Replacements in a minibinder against precorrin-2 dehydrogenase

The target was precorrin-2 dehydrogenase.

Target sequence: MYPIQLNLTHKTVTIVGGGNIAWRKFTKLKDEAGQIKIVSPTFNERFLNETRGTHIQLIQKCYERGDLDDADLIITATNDATVNQQVRDDAAPTQWVNHTGDRTQSDFYNSLDIEHQGMKISISSEGQSIQQTKVYAAKIKAFLATLEEDNDE

Starting binder sequence: GTEIDPEDKHIELQINGDYTMTVDVDGPENVPIKDVSYNASAEDLDIFVTVTFDDGSSTWIAYDLEEKTFDATLTDADGNSQPVDVTGTLEEN

All structures and effects on binding were computed with a model, not measured.

Step 1. We began with the binder replacements E43T and W60E. Glu43, in a loop, had touched the target's Asn110, Ser111 and Leu112, its backbone bonding to Lys28, while Trp60, on strand 5, had rested on target Asn79 and Gly101. The pair was predicted to be deleterious, so the start remained the working design. The model could not place this variant reliably, leaving the cause open.

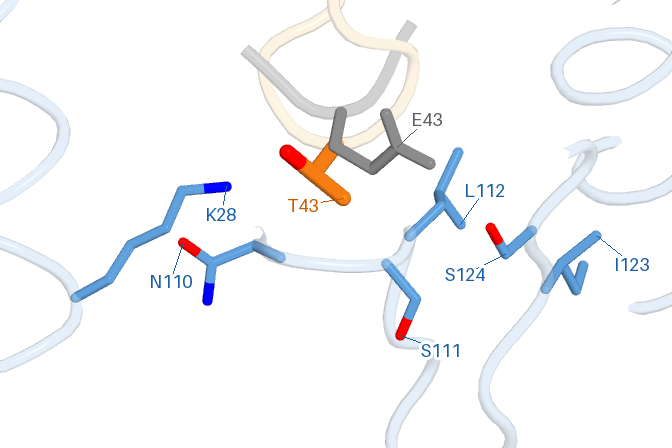
E43T near target Lys28, Asn110, Ser111 and Leu112, with the old side chain gray, the new one orange and target residues blue. The close-ups each come from a single predicted structure, whose polar contacts are dashed; some don't hold up in repeat predictions, and the text doesn't count them.

Step 2. Next came N16I and D18F. Loop residue Asn16 had hydrogen-bonded to the target's Gly127, and Asp18, on strand 2, to its Ser129, Ile130 and Gln131. The variant was a poorer predicted binder and was dropped. Its placement was uncertain, but losing side-chain hydrogen bonds was a plausible cost.

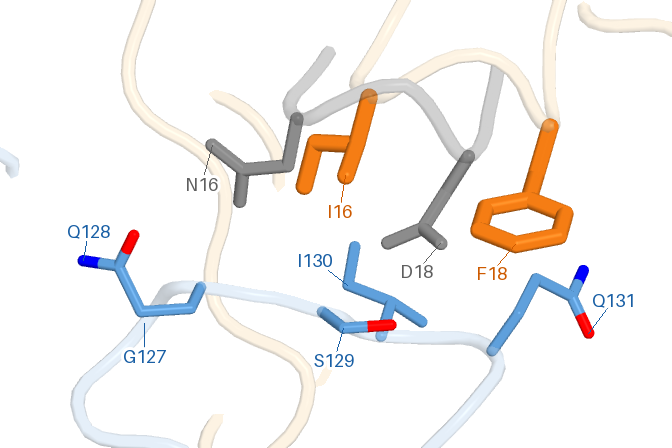
N16I and D18F beside target residues Gly127 to Gln131.

Step 3. N39S and W60L shortened two side chains that lay against target Gly101. Asn39, on strand 3, had also bonded to the backbone of target Thr100. The change was predicted to be neutral and was not kept. Ser39 bonded to the backbone of target Arg103 instead, and Leu60 still touched target Asn79, suggesting some latitude at both positions.

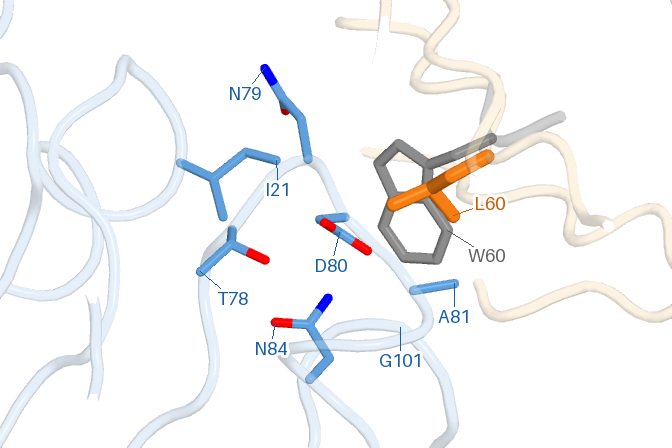
W60L near target Asn79, Ala81 and Gly101.

Step 4. Now consider A40L and D46F. Ala40, on strand 3, had touched target Ile130 and made a backbone hydrogen bond to target Arg103. Asp46, on strand 4, had formed a salt bridge with target Arg24. This was a far better predicted binder, and it became the working design. Leu40 kept alanine's partners, while Phe46 lay against the target's helical Asn20, Ile21 and Arg24, and binder Glu66 now paired with that arginine. The ring probably covered nonpolar surface that aspartate could not, although leucine may also have contributed.

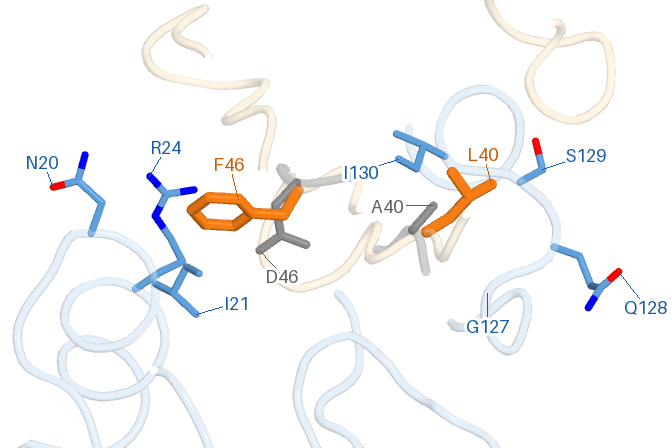
A40L and D46F with target Asn20, Ile21, Arg24 and Ile130.

Step 5. D44E and S81T each added a carbon. Loop residue Asp44 had paired with the target's Lys25 and Lys28, and Ser81, on strand 7, had hydrogen-bonded to its Asp80. Together they were predicted to be harmful. Glu44 kept only the bridge to Lys25, though it gained a bond to target Asn110, and Thr81 touched Asp80 without bonding. These polar contacts may have depended on exact geometry.

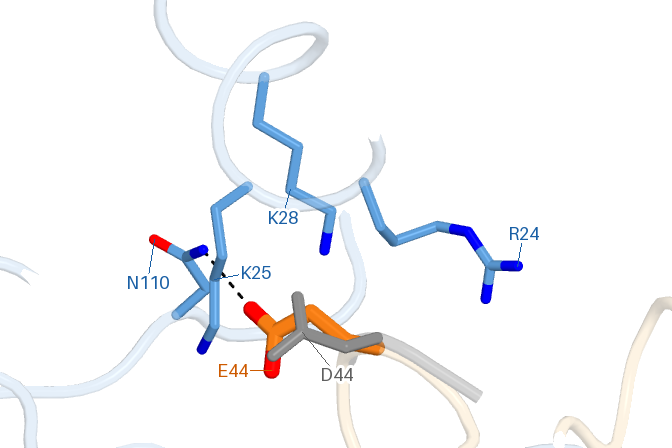
D44E among target Arg24, Lys25, Lys28 and Asn110.

Step 6. F46D and W60F altered two aromatic positions. Phe46 had covered the target's Asn20, Ile21 and Arg24, and Trp60 its Asn79 and Ala81. The replacements were predicted to destabilize the complex greatly. No dependable arrangement emerged, so the missing ring at position 46 was only a suspect.

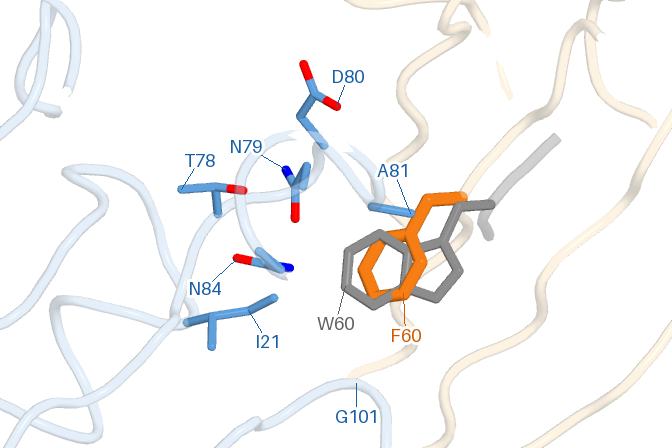
W60F near target Ile21, Asn79 and Ala81.

Step 7. Here F46D came with N39D. Asn39 had bonded to the backbone of target Gly101, while Phe46 had sat on the target helix bearing Ile21. The result was a far poorer predicted binder. Asp39 formed a salt bridge with target Arg103, and Asp46 with target Arg24. Apparently, matching charges did not make up for the lost aromatic packing.

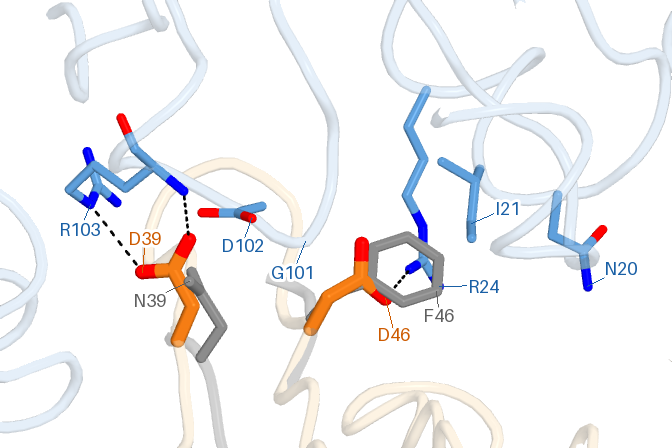
N39D and F46D with target Ile21, Arg24, Gly101 and Arg103.

Step 8. What about leucines, through A42L and F46L? Ala42, in a loop, had touched the target's Ile130 and Thr133, and Phe46 its Asn20, Ile21 and Arg24. The combination was predicted to be strongly deleterious. Leu42 kept alanine's partners, but Leu46 reached only Ile21, and binder Ile47 left target Ile130. Position 46 may have needed a broad ring, though crowding by Leu42 was also possible.

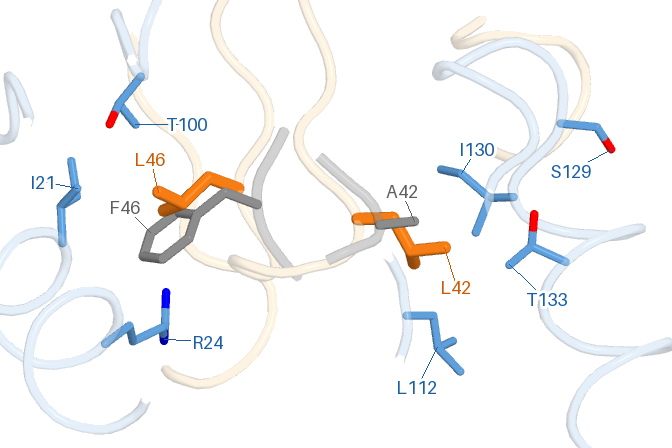
A42L and F46L near target Ile21, Arg24, Ile130 and Thr133.

Step 9. E43D and I47A trimmed two side chains. Glu43 had paired with the target's Arg103 and touched its Asn110 and Ser111, while Ile47, on strand 4, had leaned on target Ile130. A poorer predicted binder resulted. Asp43 switched its salt bridge to target Lys25, and Ala47 made no lasting contact, so reach probably mattered at one or both sites.

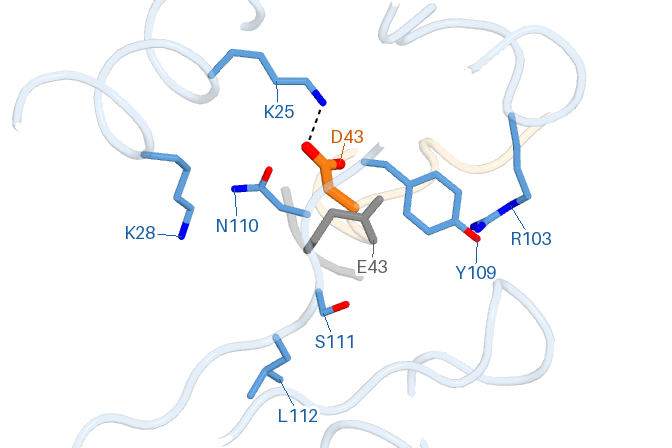
E43D among target Lys25, Lys28, Arg103 and Asn110.

Step 10. We turned to D18T and T75Y. Asp18 had hydrogen-bonded to the target's Ser129 and Gln131, whereas Thr75, on strand 6, had only grazed its Asp80 and Thr82. These were predicted to be very harmful. With no trustworthy structure to inspect, either a lost aspartate bond or the bulk of tyrosine could have been responsible.

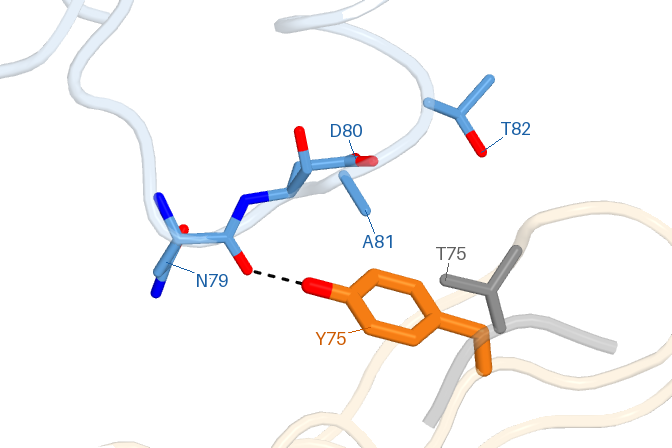
T75Y beside target Asn79, Asp80, Ala81 and Thr82.

Step 11. L45D and D78N added one negative charge and removed another. Leu45, on strand 4, had just brushed target Arg24, and loop residue Asp78 had no regular target partner. The pair was predicted to be beneficial, and both entered the working design. Asp45 formed a salt bridge with target Lys134, binder Asp71 gained a hydrogen bond to target Asn79, and Asn78 stayed unengaged. The new charge pair was the likeliest explanation, although neither replacement was tried alone.

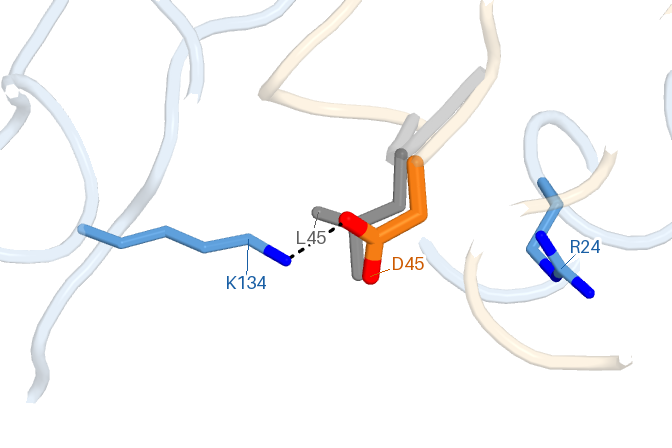
L45D with target Arg24 and Lys134.

Step 12. S41N was then combined with F46D. Ser41, on strand 3, had lightly touched the target's Arg103 and Ile130, while Phe46 had covered its Asn20, Ile21 and Arg24. The variant was a much poorer predicted binder. Asn41 made only glancing contacts, and Asp46 again offered just the bridge to Arg24. Every return to aspartate had now fared badly, whatever accompanied it, which pointed to the ring's importance.

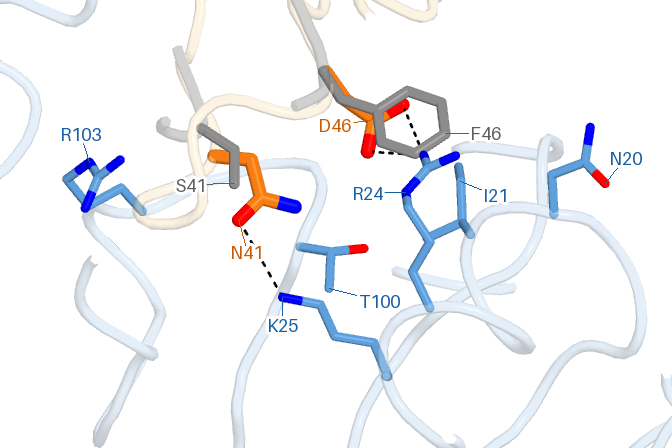
S41N and F46D near target Ile21, Arg24, Lys25 and Arg103.

Step 13. D44N removed a charge and F48Y added a hydroxyl. Asp44 had paired with target Lys25, and Phe48, on strand 4, had nestled against target Ile21, Thr100 and Gly101. This was predicted to destabilize the complex. Asn44 now lay by target Ile130 and Thr133, and Tyr48 lost Ile21. Removing the salt bridge may have let the loop shift, though the tyrosine could have shared the blame.

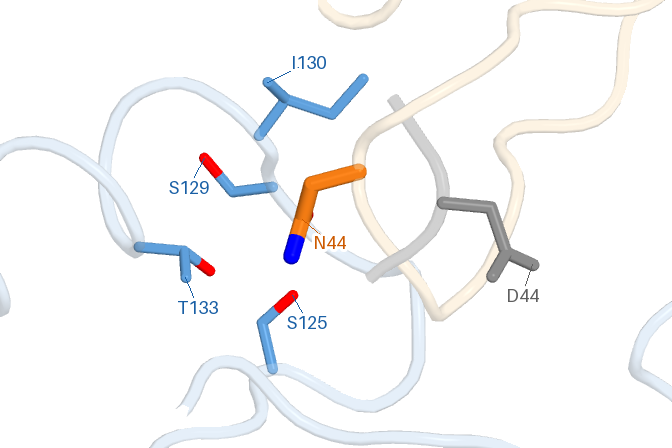
D44N near target Ile130 and Thr133, with the old binder overlaid on the new pose.

Step 14. N39H and S41F put two rings on strand 3, where Asn39 had bonded to target Gly101 and Ser41 had scarcely met the target. They were predicted to be harmless but were not adopted. His39 touched the target's Gly101 and Asp102, and Phe41 its Gly101 and Arg103. The added contact brought no evident advantage.

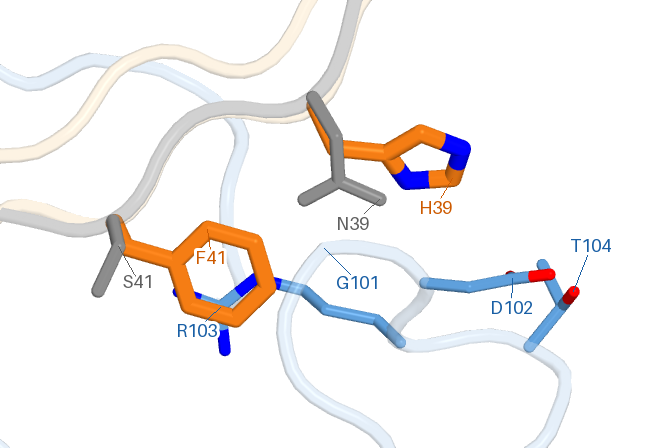
N39H and S41F beside target Gly101, Asp102 and Arg103.

Step 15. D64Q and D71Q exchanged acids for longer amides. Asp64, on strand 5, had engaged the target's Asn20 and Arg24, and Asp71, on strand 6, its Asn79. The effect was predicted to be severely deleterious. Gln64 touched Arg24 without the salt bridge or the bond to Asn20, and Gln71 hardly reached Asn79. Short acidic side chains seemed to suit at least one of these sites.

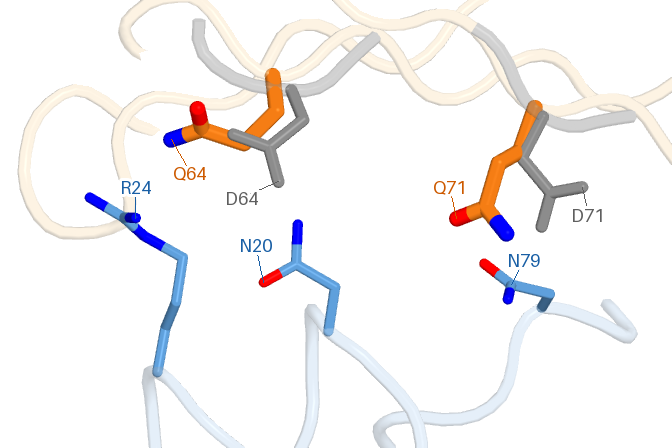
D64Q and D71Q with target Asn20, Arg24 and Asn79.

Step 16. N39D returned alongside W60Y. Asn39 had bonded to target Gly101, and Trp60 had touched target Ile21, Asn79 and Ala81. Predicted to be neutral, the pair left the working design unchanged. Asp39 again bridged to target Arg103, while Tyr60 kept Asn79 and Ala81. Either both effects were small or they cancelled.

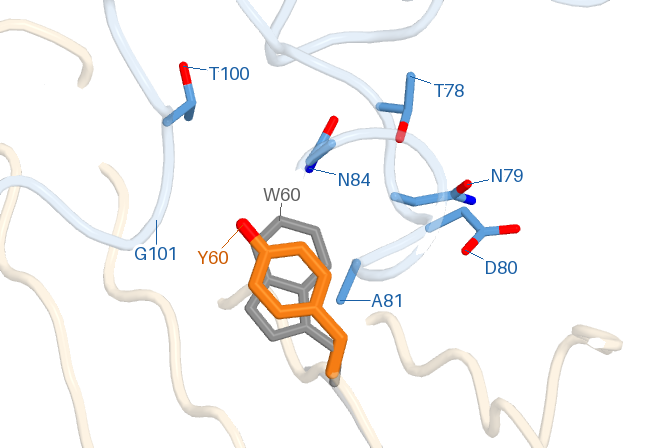
W60Y near target Asn79, Ala81 and Thr100.

Step 17. Then came N39V and T75S. Asn39 had bonded to the backbone of target Gly101, and Thr75 had skimmed target Asp80 and Thr82. The replacements were predicted to stabilize the complex, and both were kept. Val39 touched Gly101 without a hydrogen bond, while Ser75 gained one to Thr82. That bond, or valine's preference for strands, may have explained the gain.

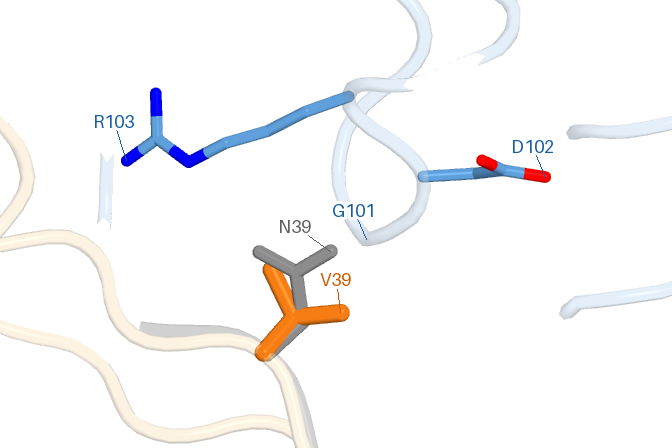
N39V beside target Gly101, Asp102 and Arg103.

This last working design was the best overall, a far better predicted binder than the start. It carried N39V, A40L, L45D, D46F, T75S and D78N.

Final sequence: GTEIDPEDKHIELQINGDYTMTVDVDGPENVPIKDVSYVLSAEDDFIFVTVTFDDGSSTWIAYDLEEKTFDATLSDANGNSQPVDVTGTLEEN

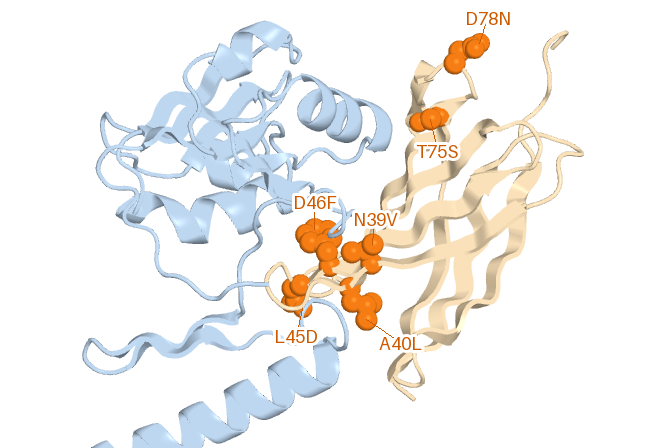
The final complex, with the target pale blue, the binder pale orange and side chains that differ from the start as orange spheres.

So what did this target want? Replacements always came in pairs, so each lesson was an inference. Most clearly, the predictions favored phenylalanine at binder position 46, spread over target Asn20, Ile21 and Arg24. Binder Phe48 extended that nonpolar contact, while Leu40, Ala42 and Ile47 gathered around target Ile130.

Around this core, the predictions favored acids of the appropriate length: binder Glu43, Asp44, Asp45 and Asp64, facing target Arg103, Lys25, Lys134 and Arg24 respectively. They also favored short hydrogen-bonding side chains, with binder Asp18 at target Ser129, and binder Asp71, Ser75 and Ser81 along target Asn79 to Thr82. Binder positions 39 and 60 tolerated several alternatives. The changes to avoid were trading the ring at 46 for a charge or a smaller aliphatic group, neutralizing or resizing the engaged acids, and putting bulky rings at positions 18 or 75.